User: What surface of the target does this nanobody cover?

Reply: It covers a largely helical patch on a RidA family protein, where hydrophobic side chains lie among charged ones. All structures and outcomes here are computed, and none has been measured.

User: Here are the sequences, each numbered sequentially rather than by an antibody scheme.

Target: MKFVQTEKAPSAIGPYSQAAVVNGMVYTSGQIALTPQGSDELLREDVGVQAVRVLENLKAVLEEAGSSMENVVKTTIFLADMDSFGTVNEVYEKAFGDHKPARSTVAVKTLPKNALVEIDAVALLNDYSY

Starting nanobody: QVQLVESGGGSVQAGGSLRLSCAASGSTSIIAVLGWFRQAPGKEREGVAALIWGYELTYYANSVKGRFTVSLDNAKNTVYLQMNSLKPEDTALYYCAAREDFIGKLLREKTYDYWGQGTQVTVSA

Here is the predicted structure of the unmutated complex.
Amino acid sequence: MKFVQTEKAPSAIGPYSQAAVVNGMVYTSGQIALTPQGSDELLREDVGVQAVRVLENLKAVLEEAGSSMENVVKTTIFLADMDSFGTVNEVYEKAFGDHKPARSTVAVKTLPKNALVEIDAVALLNDYSY
Amino acid sequence: QVQLVESGGGSVQAGGSLRLSCAASGSTSIIAVLGWFRQAPGKEREGVAALIWGYELTYYANSVKGRFTVSLDNAKNTVYLQMNSLKPEDTALYYCAAREDFIGKLLREKTYDYWGQGTQVTVSA
Repeated sequence: MKFVQTEKAPSAIGPYSQAAVVNGMVYTSGQIALTPQGSDELLREDVGVQAVRVLENLKAVLEEAGSSMENVVKTTIFLADMDSFGTVNEVYEKAFGDHKPARSTVAVKTLPKNALVEIDAVALLNDYSY
Repeated sequence: QVQLVESGGGSVQAGGSLRLSCAASGSTSIIAVLGWFRQAPGKEREGVAALIWGYELTYYANSVKGRFTVSLDNAKNTVYLQMNSLKPEDTALYYCAAREDFIGKLLREKTYDYWGQGTQVTVSA
């Protein structure tokens, strides 16, 4: 089992890793809209900006793990408010292009640091997608 | 590196429309955000609208919401600012600007690295 760390995504702020790699699979932690430097300034922006940052953070972690957005099998989207679904869905579509991984989307009572969106992913390593 | 050229400015009566263009050239793959800014005589330059390039997500100042629309033509590396229902208060020199990341406020001029020359918009009462 390998644990992933990159400075191109926010460092873990608690007892977790950015991702774990086991049996050819990548399991990411949930991402909120922190910057790679750890700033929370984007958490006061609307859900569209937050979703962009979240997906960029996931992309960086997946690439460090030896995976890619195109090798994502499953995503889970956590929303502070289901009214944000349309905006997050449009950003998400641009991030994945023609790739359509399995997905769950739920609204929750609160997210860490009062974020508006959090996303995690499960992916294959690139060499398994051949 | 990135060069930005605005066009489409001119004079129009209140209630009219204009479309500004911002043509990007050079290392355009590094552009993350394109913003529109304006400066009226005797006033500070202010953010008007922004577009996150790869996501085509758009932002507007409250004073222009519902009247102005930003759009992207990827084939021409050109971003447009469609300005409808123009008011005399919209009279200004309009600039496009670009930056390499989307960290920080999207309508804050200090976050932009590349600037065009500006195009004048004049709205008559």

Each candidate mutates the incumbent, the best nanobody so far. Take Gly54→Ser in CDR2 with Gly104→Gln in CDR3. Gly54 grazes target Lys94, and Gly104's backbone hydrogen-bonds to target Glu41. Is complex formation favoured or disfavoured?

Reply: Neither; predicted formation is about the same, so the incumbent stays. Ser54 still grazes Lys94, and Gln104 only brushes target Glu41 and Leu42. The backbone bond to Glu41 shifts to nanobody Lys105, perhaps offsetting the loss.

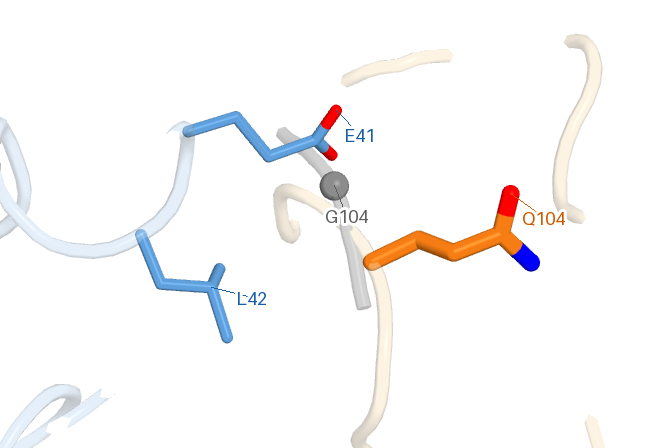
Gly104→Gln near target Glu41 and Leu42, with the old residue gray, the new one orange and target residues blue. In every panel, a dashed line is a polar contact in that particular model; some don't hold up in repeat predictions, and the text doesn't count them.

User: Leu57 in CDR2 rests against target Gly48. Explain what Leu57→Met does to binding.

Reply: It impairs predicted binding and is dropped. No reliable pose emerges, though methionine's more flexible chain may fit this spot less snugly.

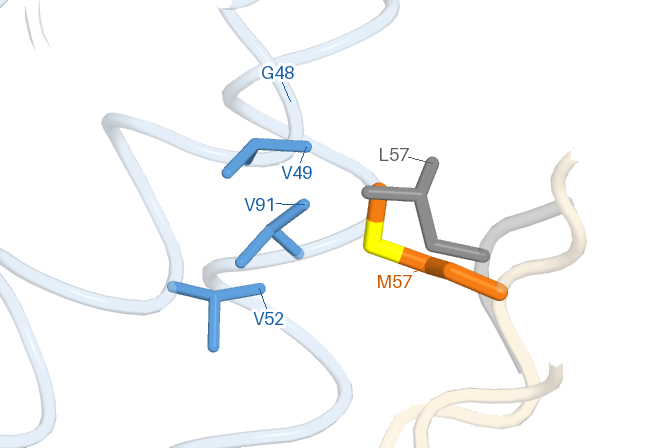
Leu57→Met with target Gly48, Val49, Val52 and Val91.

User: Asp101 in CDR3 makes no lasting contact with the target. Does Asp101→Glu leave binding increased, decreased or unchanged?

Reply: Increased, as modelled, making this the incumbent. Glu101 makes no lasting contact either, so the effect is probably indirect. Nanobody Phe102 gains a backbone hydrogen bond to target Arg53 and Leu57 reaches target Val49, although nanobody Tyr59 loses target Asp46.

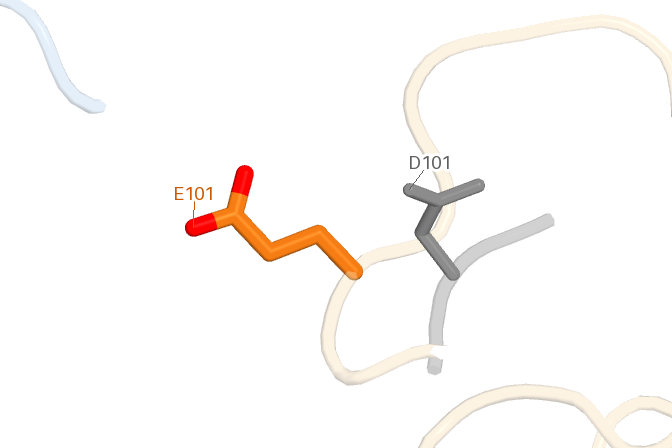
Asp101→Glu, with no target residue near enough to draw.

User: Phe102 in CDR3 packs against target Leu42, Val49, Val52 and Arg53, with that backbone bond. Phe102→Ile would impair recognition. True?

Reply: Not true; predicted recognition improves, and Ile102 is kept. It retains only the Val52 packing and the bond to Arg53. The contacts do not explain the gain, though a smaller aliphatic group may settle more easily than a ring.

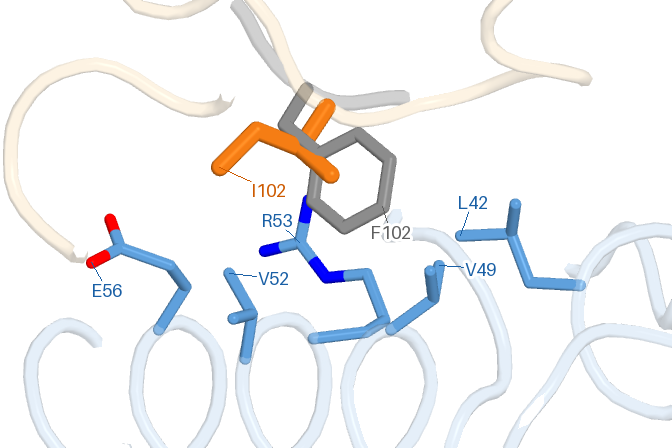
Phe102→Ile among target Leu42, Val49, Val52 and Arg53.

User: Ile102 sits on target Val52, and Lys105 in CDR3 lies against target Glu41. What is your best estimate for Ile102→Leu with Lys105→Arg?

Reply: Binding strengthens, by this estimate, and both are carried forward. Leu102 packs against target Leu42, Val49, Val52 and Arg53, keeping the backbone bond. Arg105 lies along target Glu41, Arg44 and Glu45, forming a salt bridge with Glu45 despite Arg44's like charge. Either fuller hydrophobic packing or charge pairing could be responsible.

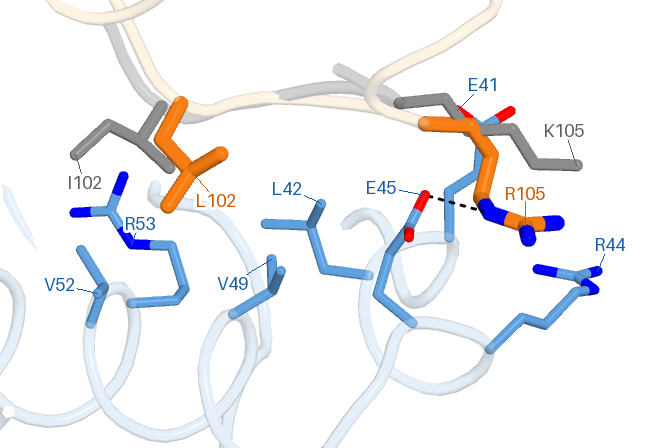
Ile102→Leu and Lys105→Arg with target Leu42, Arg44, Glu45 and Val52.

User: Ile52 in CDR2 contacts target Val49 and Val52. Does Ile52→Glu favour or disfavour the complex?

Reply: It is strongly disfavoured in the prediction and is discarded. No dependable pose is found, probably because a carboxylate pressed against valines gives up water without gaining a polar partner.

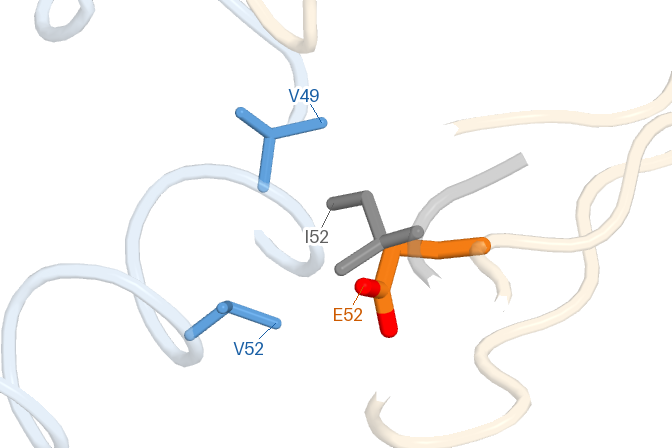
Ile52→Glu beside target Val49 and Val52.

User: Leu57 currently touches target Gly48. What does Leu57→Tyr do to binding?

Reply: It enhances predicted binding and joins the incumbent. Tyr57 spreads over target Asp46, Gly48, Val49, Thr87 and Val91 and hydrogen-bonds to Asp46, while nanobody Tyr59 gains a bond to target Glu45. Glycine's lack of a side chain plausibly leaves room for a flat ring with a polar tip.

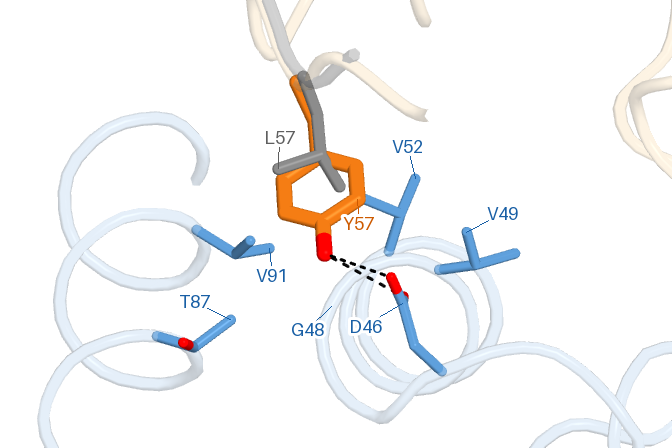
Leu57→Tyr with target Asp46, Gly48, Val49, Thr87 and Val91.

User: Ile103 in CDR3 leans on Thr35 in a target loop. Classify the effect of Ile103→Leu on binding.

Reply: Sharply decreased, by prediction, so isoleucine stays. Leu103 still meets Thr35, but nanobody Ile52 loses target Val49 and Tyr59 loses target Glu45. Isoleucine's branching near the backbone may support a loop shape that positions the wider interface.

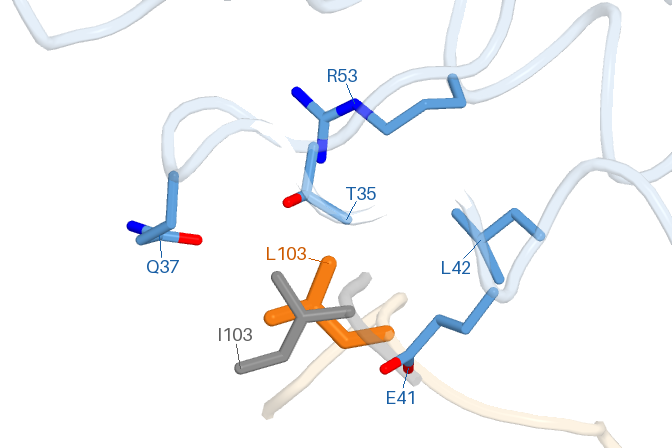
Ile103→Leu near target Thr35, Gln37 and Leu42.

User: Tyr57 bonds to target Asp46 and covers the patch around Gly48 and Val91. Is it true that Tyr57→Arg would impair recognition?

Reply: True, predicted recognition is severely impaired, and the incumbent stands. Arg57 forms a salt bridge with target Glu90 but keeps only Val91 from the old contacts, and nanobody Tyr59 loses packing too. The ion pair apparently cannot replace the ring's broad coverage.

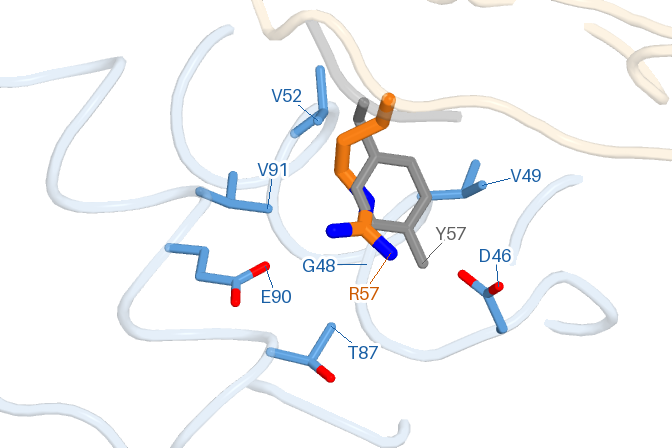
Tyr57→Arg with target Asp46, Gly48, Glu90 and Val91.

User: Starting from that same tyrosine and its contacts, would you estimate that Tyr57→Asp strengthens, weakens or preserves binding?

Reply: It weakens it greatly, by this estimate, and is rejected. No credible pose results. Aspartate is likely too short to cover the patch, and target Asp46 could repel it.

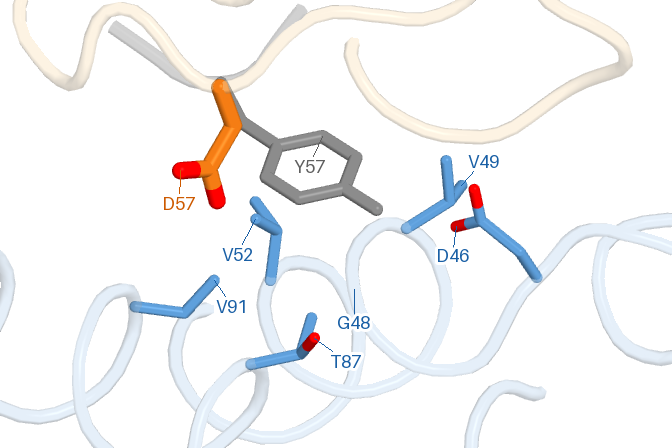
Tyr57→Asp, laid onto the incumbent's pose, with target Asp46, Gly48 and Val91.

User: Leu102 packs against target Leu42, Val52 and Arg53, bonding to Arg53 through its backbone, while Gly104 skims target Glu41 and Leu42. Is the complex favoured by Leu102→Ile with Gly104→Pro?

Reply: It is heavily disfavoured in the model, so neither is kept. Pro104 packs against Glu41 and Leu42, but Ile102 holds only Val52 and lacks the backbone bond. Proline may distort the loop, especially as isoleucine was acceptable earlier, but the effects cannot be separated.

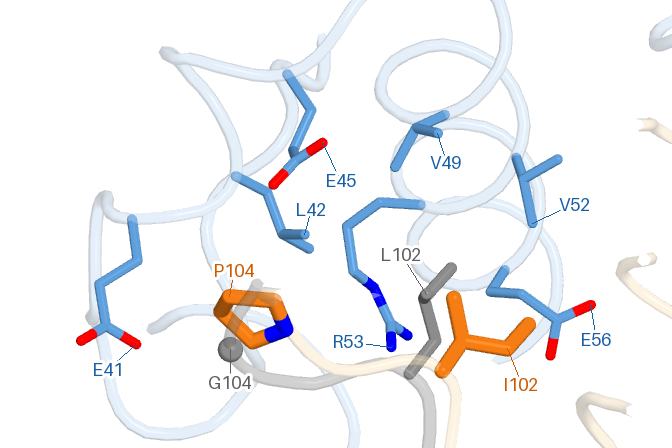
Leu102→Ile and Gly104→Pro with target Glu41, Leu42, Val52 and Arg53.

User: Tyr55 in CDR2 covers target Val52, Glu56, Val91, Lys94 and Ala95, hydrogen-bonding to that glutamate. Leu106 in CDR3 touches target Val49, and its backbone bonds to target Glu45. Explain what Tyr55→Arg with Leu106→Asp does.

Reply: The pair badly impairs predicted binding and is set aside. No trustworthy pose remains. Both put charge onto hydrophobic surface, and Asp106 may also repel Glu45, so either could be at fault.

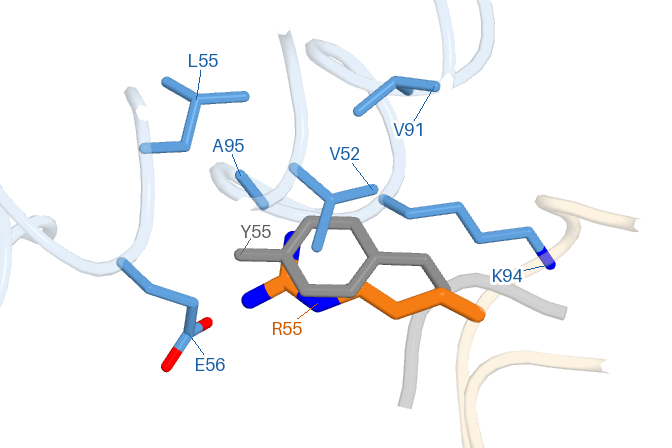
Tyr55→Arg, laid onto the incumbent's pose, with target Val52, Glu56, Val91 and Lys94.

User: Gly54 has no persistent target contact, and Gly104 lightly touches target Glu41 and Leu42. How would you classify binding after Gly54→Asp with Gly104→Ser?

Reply: Increased, as computed, giving a new incumbent. Asp54 just reaches target Lys94, and Ser104 keeps glycine's faint contacts, which explains little. Attraction to the lysine or steadier loops might help, but neither mutation can be credited alone.

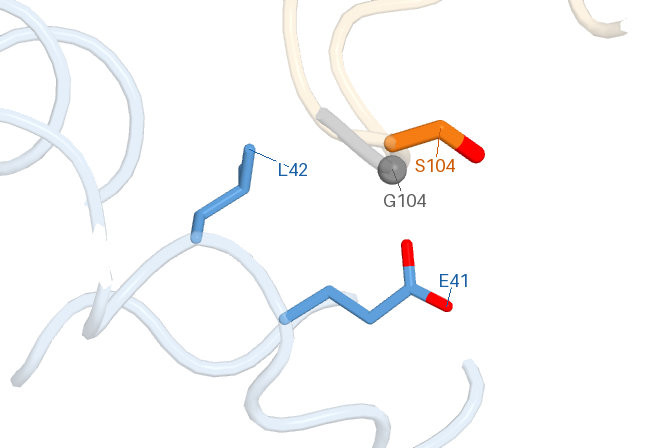
Gly104→Ser next to target Glu41 and Leu42.

User: Ile52 packs against target Val49 and Val52, while Arg105 lies along target Glu41 and Arg44 and pairs with Glu45. Ile52→Val with Arg105→His would impair recognition. True?

Reply: True, predicted recognition falls steeply, and both are dropped. Val52 of the nanobody hardly reaches target Val52, and His105 touches Glu45 without a salt bridge. Nanobody Leu106 also loses its bond to Glu45. Shorter reach at either position, or histidine's mostly neutral state, may be the cause.

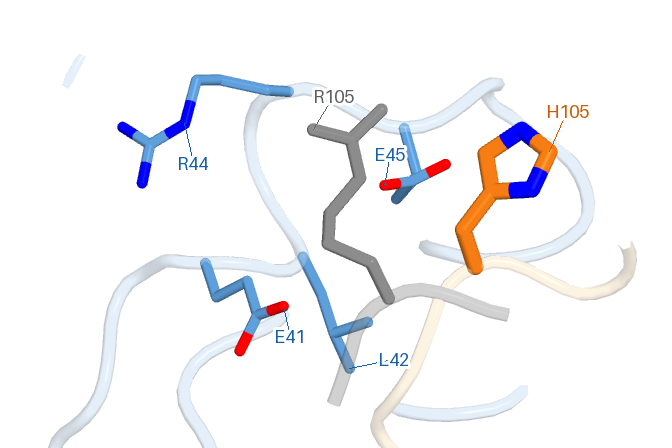
Arg105→His with target Glu41, Arg44 and Glu45.

User: Tyr55 and Tyr57 both pack against target Val91, and they bond to target Glu56 and Asp46 respectively. What is your estimate for Tyr55→Ile with Tyr57→Asn?

Reply: Binding weakens drastically, by this estimate, so the tyrosines stay. The model finds no convincing pose. Smaller side chains probably leave much of the surface uncovered, though the share of each is unknown.

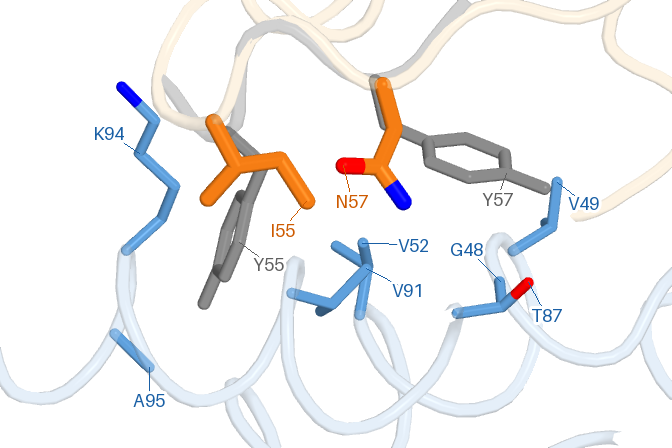
Tyr55→Ile and Tyr57→Asn, laid onto the incumbent's pose, with target Gly48, Val52 and Val91.

User: Which design comes out best overall?

Reply: The one carrying Gly54→Asp, Leu57→Tyr, Asp101→Glu, Phe102→Leu, Gly104→Ser and Lys105→Arg. Its predicted binding is far better than the starting nanobody's, with a confidently modelled interface.

Final nanobody: QVQLVESGGGSVQAGGSLRLSCAASGSTSIIAVLGWFRQAPGKEREGVAALIWDYEYTYYANSVKGRFTVSLDNAKNTVYLQMNSLKPEDTALYYCAAREELISRLLREKTYDYWGQGTQVTVSA

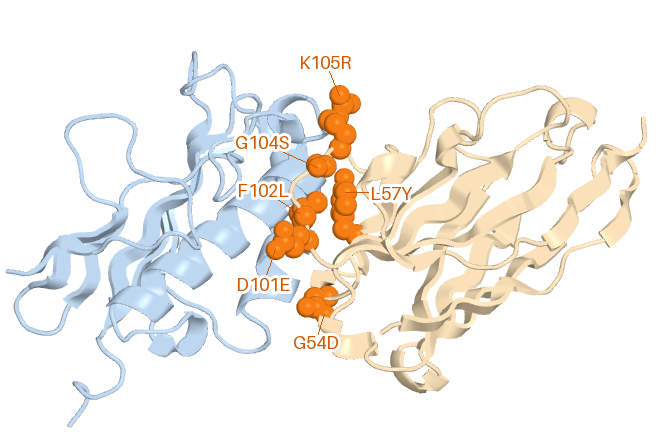
The whole final complex, with the target pale blue, the nanobody pale orange and the changed side chains as orange spheres.

User: What does this target want from a binder?

Reply: The predictions favour hydrophobic coverage of target Val49, Val52 and Val91, ringed by polar partners. In CDR2, that means isoleucine at 52 and tyrosines at 55, 57 and 59, which combine packing with hydrogen bonds to target Glu56, Asp46 and Glu45 respectively. The nanobody's own Glu56 pairs with target Lys94.

In CDR3, they favour an aliphatic residue at 102, isoleucine at 103 against target Thr35, and leucine at 106 against target Val49. Long positive side chains suit the acidic rim, where nanobody Arg105 pairs with target Glu45 and Arg108 with target Glu41.

They argue against charge at nanobody positions 52 and 57, and against even leucine at 103. Less certainly, because these came in pairs, they discourage replacing Tyr55, shortening 52 or 105, and placing proline at 104 or aspartate at 106.